# Editing a minibinder against 4-diphosphocytidyl-2-C-methyl-D-erythritol kinase

Target, the kinase from Zetaproteobacteria or possibly one domain of it: MTAVILPAPAKINLYLSITRIRQDGMHELDTAFAFSEACDYLHFNQADSIHVTCSRPHLGGESNLVHRVLTAFKERHGIQQGLAVHIDKHIPEQAGLGGGSSDAATALIAANTLWSTAIGRDELIAFAAPFGADIPCFLYGKASIARGIGESLCDYPAPLPDHTMLLAWPGTGLSTASVFQYFDSTHPALTAPEGVDTIRRGIDDLGHNDLEEAACSMSQPLTQLLACLRQHTDLAWMSGSGSACVGLFRSSNQAAEVAQILQNRGVANWTHTGSICKEHPVQL

Starting minibinder, 68 residues: MIKNINFSFLYKAAKKLISNALKKPKEEQESIEKVILSIFKVLGEERKEELKELEEEYKEYQKKKKKQ

Here is the predicted structure of the unmutated complex.
């Protein structure tokens, strides 16, 4: 088998509402996903076992989500072959961009073909969901609305914004678990024994993110980045649990100018400009 | 062979990687070059004209890299 390279795109959340906090601590969401042109790249080679390496060496090995999903998939389907995966990492970690989950999804798409398992999309999503809440949106392969704890996906029913998207990350990550924990501590009504449903109108509320206040309270760099972005566009928000932010601009030149401003002020460590993508670049 | 890959997406990805490579630390440049060349192999079978454009941009990048 010749070497194969596949992209693993970042995602953004077009909006994120927390609709309920269950007694078991799980959060029910109403959120929408779209893809970015910012990618990790996965290189695949034949191997006798599952072997995962990364351009950032501390991210390789058996603890990497790619290793975990491939090992479980191999066991589930009685696969005798291995697979060597090298990850060229570009998407910042703990940034709310889903980089690790995207790597895992792309690896599963690759394995499903390379091992001739031909598992359907819905079954692959059900398999992958326990490994990470964001993995399903990448396997779904199109811009989508996710509800519940992330397992119920359907097509995003509106056109995506046709703006140039600037992604910016302040250089410090946020633990998803910590952001949700902070949110819970400031929303005791949502944790009542019987539960309290909150409903936010997501599709008409581009950029809304229930976690933004909590994340900003935990991170001054995020607060500074988001404030700076909002000086240049009204369409600026935090993606997921952060700490990466989205800004939409009418032209690529405008987005590039703002990216330079963020870097010059030292409020962004990493930036990317491109289109908002409706489709994943690798389809099942 | 994985058949459902978006070649236009890969073309745009390679073009952006080439244009931004000099801004990256030298250690990252070697990794980025490996990605670019791997994309060239994928494109070369299906997108010969687009590949010619990317190869010229890659040569210019290499000339600039040597001048540092």
């Amino acid at each position: 088998m010749t070497a194969v390279i596949l992209p693993a795109p970042a995602k953004i959340n077009l909006y994120l509402s927390i609709t309920r906090i269950r007694q078991d601590g799980m959060h029910e969401l109403d959120t929408a996903f779209a893809f970015s042109e910012a990618c990790d790249y996965l290189h695949f080679n034949q191997a006798d076992s599952i072997h995962v390496t990364c351009s950032r060496p501390h991210l390789g090995g058996e603890s990497n989500l790619v290793h975990r999903v491939l090992t479980a998939f191999k066991e589930r389907h009685g696969i005798q072959q291995g697979l060597a995966v090298h990850i060229d990492k570009h998407i910042p970690e703990q940034a709310g961009l889903g980089g690790g989950s995207s790597d895992a999804a792309t690896a599963l798409i690759a394995a499903n073909t390379l091992w001739s398992t031909a598992i359907g999309r819905d079954e692959l999503i059900a398999f992958a969901a326990p490994f990470g809440a964001d993995i399903p949106c990448f396997l779904y392969g199109k811009a989508s609305i996710a509800r519940g704890i992330g397992e119920s996906l359907c097509d995003y029913p509106a056109p995506l914004p046709d703006h140039t998207m600037l992604l910016a990350w302040p250089g410090t990550g946020l633990s998803t678990a910590s952001v949700f924990q902070y949110f819970d501590s400031t929303h005791p009504a949502l944790t009542a024994p019987e539960g309290v449903d909150t409903i936010r109108r997501g599709i008409d509320d581009l950029g809304h993110n229930d976690l933004e206040e909590a994340a900003c309270s935990m991170s001054q760099p995020l607060t500074q980045l988001l404030a700076c972005l909002r000086q240049h566009t009204d369409l600026a928000w935090m993606s997921g649990s952060g700490s990466a932010c989205v800004g939409l601009f009418r032209s690529s030149n405008q987005a590039a100018e703002v990216a330079q401003i963020l870097q010059n002020r030292g409020v962004a460590n990493w930036t990317h400009t491109g289109s908002i993508c409706k489709e994943h670049p690798v389809q099942l | 062979m994985i058949k459902n890959i978006n070649f236009s997406f890969l073309y745009k990805a390679a073009k952006k990687l080439i244009s931004n490579a000099l801004k990256k630390p030298k250690e990252e440049q070697e990794s980025i070059e490996k990605v670019i060349l791997s994309i060239f192999k994928v494109l070369g079978e299906e997108r010969k004209e687009e590949l010619k454009e990317l190869e010229e941009e890659y040569k210019e990048y290499q000339k600039k890299k040597k001048k540092q």

The site lies largely on the target's strands, where I5, L6, P7, C39 and Y41 offer a mostly nonpolar surface. Polar target residues E37, H43, H86, D88 and H90 lie alongside, and the site extends to helix residues A110 and T113 and the C-terminal loop from P281 to L284.

The binder's N-terminal loop pairs with that target loop through backbone hydrogen bonds. Its first helix covers target P7, E37 and Y41, and its second crosses target I5 and D88. Each edit is made on the best design so far, called the template.

All structures and outcomes here come from computation, not from measurement.

## 1. I32T

Binder I32, in the second helix, only grazes target H90. With threonine there, the design is about level with the template by the score. T32 has no lasting contact with the target, which suggests that isoleucine contributes little in this template. The edit is not kept.

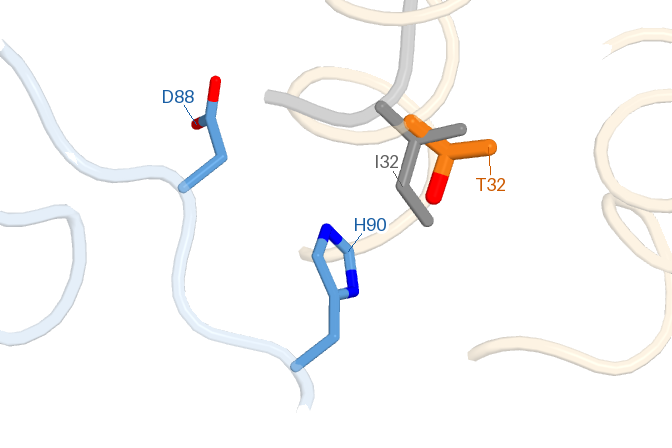
I32T near target D88 and H90, with the old side chain in gray, the new one in orange and target residues in blue. Only one of the repeated predictions is pictured each time, with dashes for its possible hydrogen bonds; the text counts only contacts that most of the models share.

## 2. K16S

In the first helix, binder K16 forms a salt bridge with target E37 and a hydrogen bond to the backbone of target T273. The calculation disfavors serine here.

S16 merely brushes target H272, and binder I39 loses its packing against target I5. Serine is uncharged and probably too short to reach the lysine's partners. K16 stays.

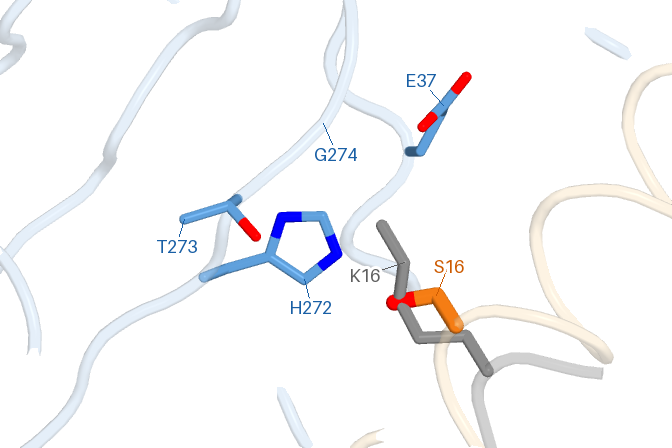
K16S with target E37, H272, T273 and G274.

## 3. F9R

Binder F9, also in the first helix, rests against target P7, E37, C39 and P281. The arginine design is far inferior by the score.

The binder adopts a different pose, with R9 against target Q283 and L284. The aromatic ring likely anchors the helix between the target's strands and C-terminal loop, a role that a flexible, charged side chain fills poorly. The template keeps F9.

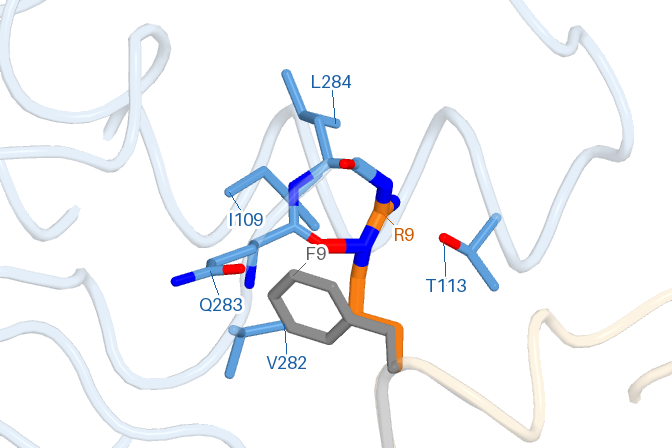
F9R, with the old binder laid onto the new pose, near target I109, T113, V282, Q283 and L284.

## 4. F7L

Binder F7 sits at the start of the first helix and makes no sustained contact with the target. Leucine in its place is favored by the calculation.

L7 makes no sustained contact either, and binder N4 loses its hydrogen bond to the backbone of target L284. The contacts do not explain the gain. The F7L design becomes the template.

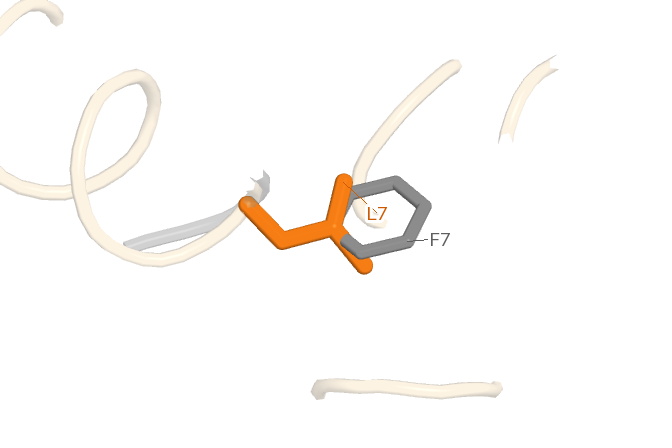
F7L, with no target residue close enough to draw.

## 5. L10A

This edit shortens binder L10, a first-helix residue lying against target P7. The calculation strongly disfavors the design and cannot place the binder reliably.

Alanine's methyl group probably falls short of the proline ring, leaving a gap in the nonpolar packing beside binder F9. L10 is retained.

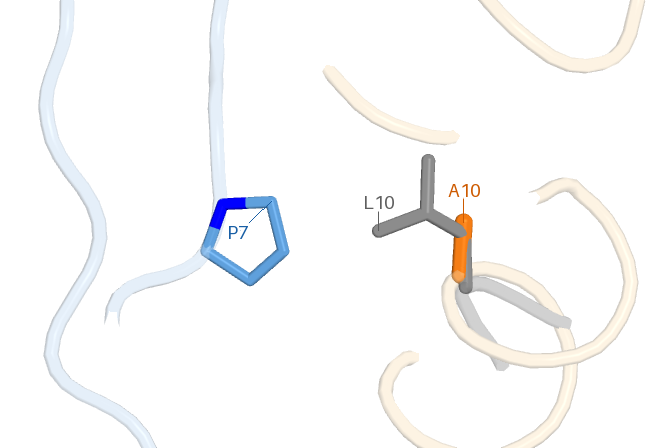
L10A laid onto the earlier design's pose, beside target P7.

## 6. V35R

From the second helix, binder V35 touches target I5, Y41 and D88. With arginine, the design is far inferior by the score.

Its placement on the target is uncertain, so no new contacts can be assigned. Although arginine could in principle pair with target D88, it is probably too long for the space that valine occupies. The edit is dropped.

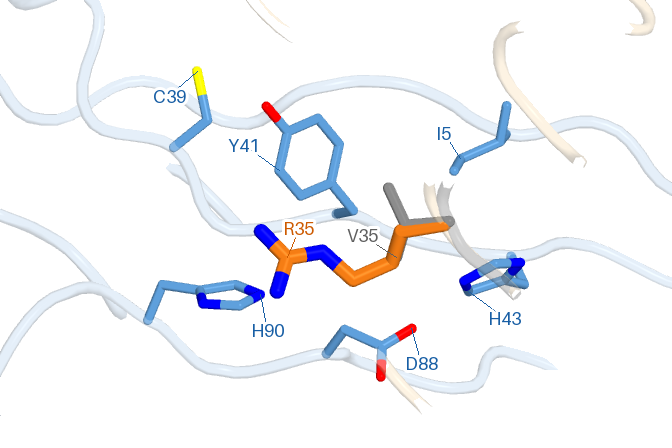
V35R laid onto the earlier design's pose, among target I5, C39, Y41, H43, D88 and H90.

## 7. A13V

Binder A13, in the first helix, makes only glancing contact with target Y41. Enlarging it to valine leaves the score essentially unchanged.

V13 packs against target E37 and Y41. There appears to be room for a small branched side chain, but the added contact brings no clear benefit. The template keeps alanine.

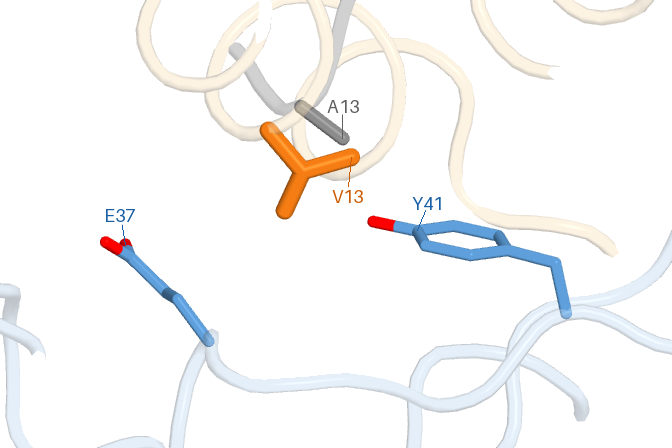
A13V beside target E37 and Y41.

## 8. V35S

Serine replaces binder V35, the second-helix residue that meets target I5, Y41 and D88. This design is superior by the score.

S35 hydrogen-bonds to target H43 and D88. Elsewhere, binder A13 settles against target Y41, binder E28 gains a salt bridge with target R56, and binder S31 gains a hydrogen bond to target H86. A small hydroxyl side chain plausibly satisfies polar groups that valine can only cover, without the bulk of arginine. The neighboring contacts may also contribute. V35S joins F7L in the template.

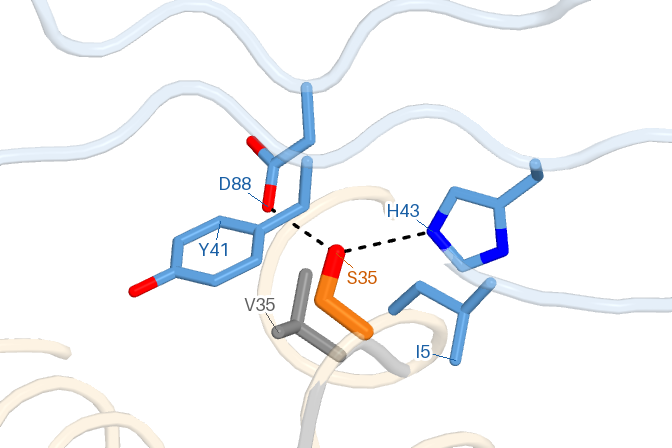
V35S with target I5, Y41, H43 and D88.

## 9. I32L

In the current template, binder I32 lies against target H90. The calculation has no clear preference between it and leucine.

L32 keeps that contact. Binder K16 gains a hydrogen bond to target T273, and binder L17 reaches target H90. However, binder K24 comes close to the like-charged target R56, and binder I39 loses contact with target I5. These shifts may offset one another. I32 stays.

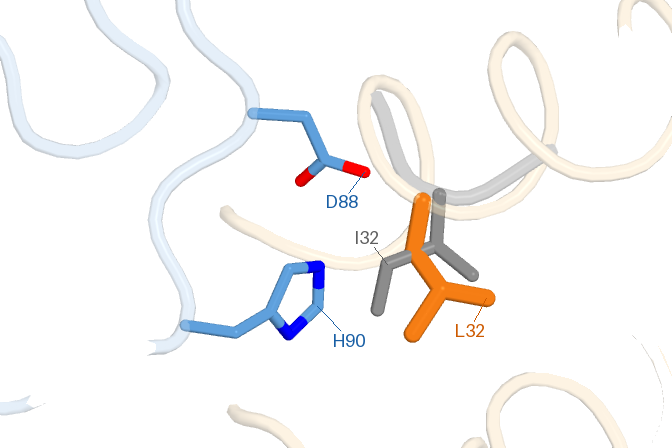
I32L near target D88 and H90.

## 10. I2F

Binder I2, in the N-terminal loop, nestles against target L6, A110 and T113. The phenylalanine design scores about the same as the template.

F2 holds those contacts and adds target V4 and L114. This patch seems to accept either hydrophobic side chain, with isoleucine already covering enough of it. The edit is not carried forward.

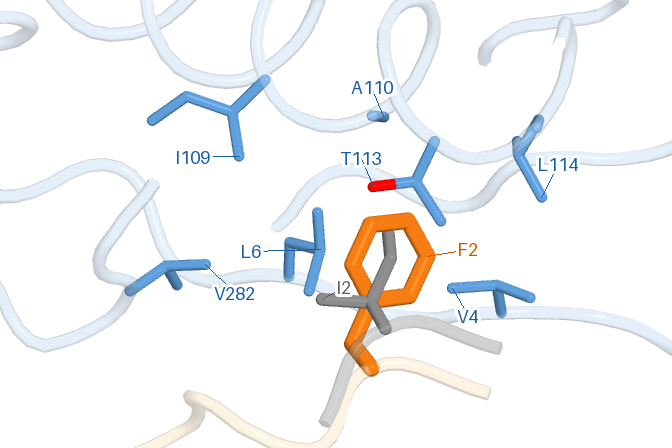
I2F among target V4, L6, I109, A110, T113, L114 and V282.

## 11. S35T

This edit adds a methyl group to binder S35, which hydrogen-bonds to target H43 and D88. By the score, the result is roughly a tie.

T35 preserves those bonds and packs against target I5 and Y41, while binder I39 loses its contacts with the same residues. The hydroxyl shared by serine and threonine is likely what matters, with the packing simply passing from one binder residue to another. S35 remains.

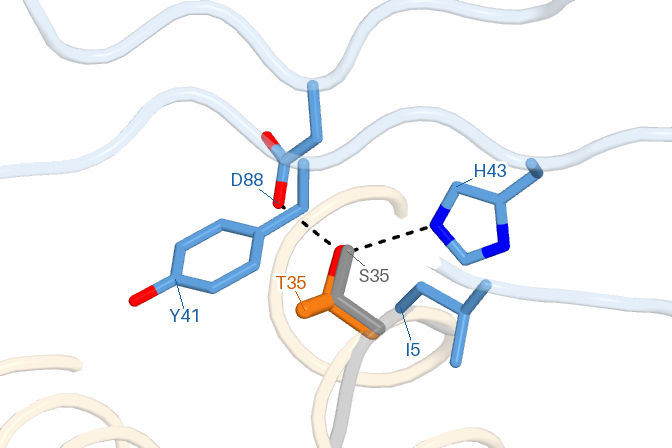
S35T with target I5, Y41, H43 and D88.

## 12. S31K

Binder S31, a helical turn from S35, hydrogen-bonds to target H86 and D88. Lysine here is disfavored by the calculation.

The pose changes, and K31 lies against target Y41 and H90, hydrogen-bonding to the latter. It forms no salt bridge with target D88. As at binder position 35, a long basic side chain seems to fit less well than a short hydroxyl one. The template keeps S31.

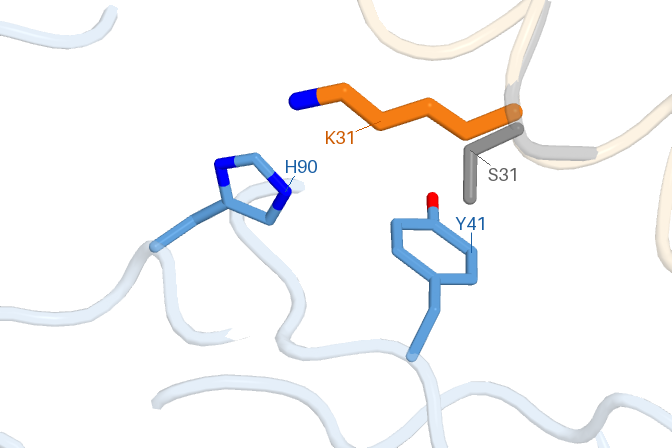
S31K, with the old binder laid onto the new pose, beside target Y41 and H90.

## 13. A13L

Leucine replaces binder A13, which now rests on target Y41. The design is inferior by the score, and by a large margin.

No dependable pose emerges. Valine is tolerated here in an earlier template, so leucine may exceed the room available between the first helix and the target's strands. Alanine is retained.

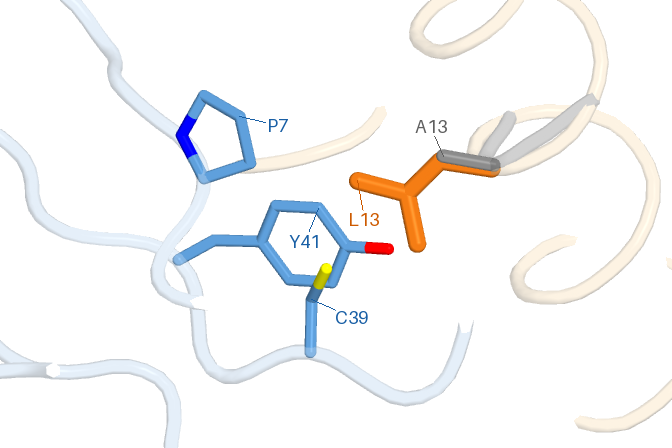
A13L laid onto the earlier design's pose, near target P7, C39 and Y41.

## 14. N4H

Binder loop residue N4 pairs backbone to backbone with target Q283, packs against it, and also hydrogen-bonds to its backbone through the side chain. Histidine is neither favored nor disfavored by the calculation.

H4 loses the side-chain bond but keeps the pairing and the packing, suggesting that the main chain matters more here. The template is unchanged.

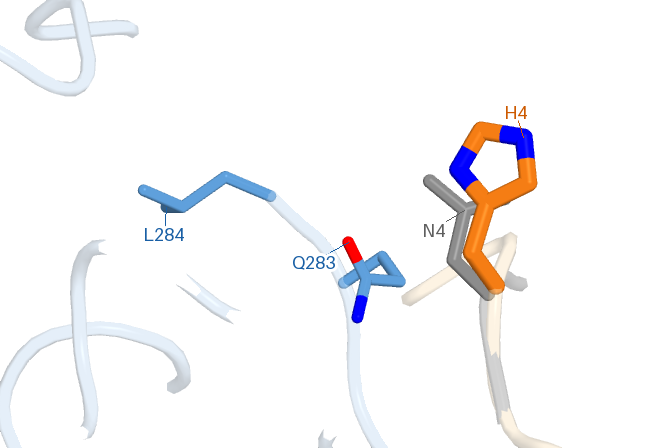
N4H beside target Q283 and L284.

## The resulting design

The best design is F7L/V35S. It is far superior to the start by the score, and its interface is predicted with confidence.

Final sequence: MIKNINLSFLYKAAKKLISNALKKPKEEQESIEKSILSIFKVLGEERKEELKELEEEYKEYQKKKKKQ

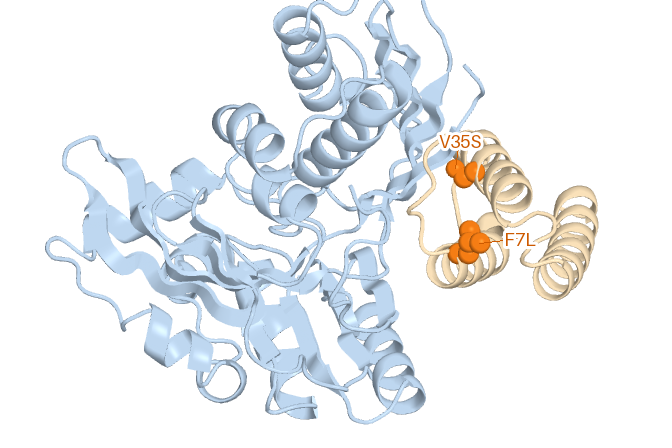
The whole final complex, with the target in pale blue, the binder in pale orange and the side chains changed by F7L/V35S as orange spheres.

## What this target wants from a binder

The predictions favor a nonpolar center on the binder's first helix: aromatic F9 against target P7, C39 and P281, and L10 against target P7. Binder position 13, facing target Y41, is best kept small. Binder I5, L17 and I39 extend the nonpolar packing, though no edit tests them.

On the second helix, the predictions favor short hydroxyl side chains facing target H43, H86 and D88, with serine at binder position 31 and serine or threonine at 35. Binder position 32 tolerates the substitutions tried.

Around this center, lysine is favored over serine at binder position 16, where it reaches the backbone of target T273. In the final model, the salt bridges join binder K12 to target E37 and binder E28 to target R56. The binder's loop pairs through the backbones of N4 and N6 with target Q283 and P281, and accepts isoleucine or phenylalanine at position 2. Leucine is favored over phenylalanine at binder position 7, for reasons the contacts do not show.

The calculation disfavors trading the ring of binder F9 for arginine, trimming binder L10 or K16, enlarging binder A13 to leucine, and placing long basic residues at binder positions 31 or 35, even with an acidic target residue nearby.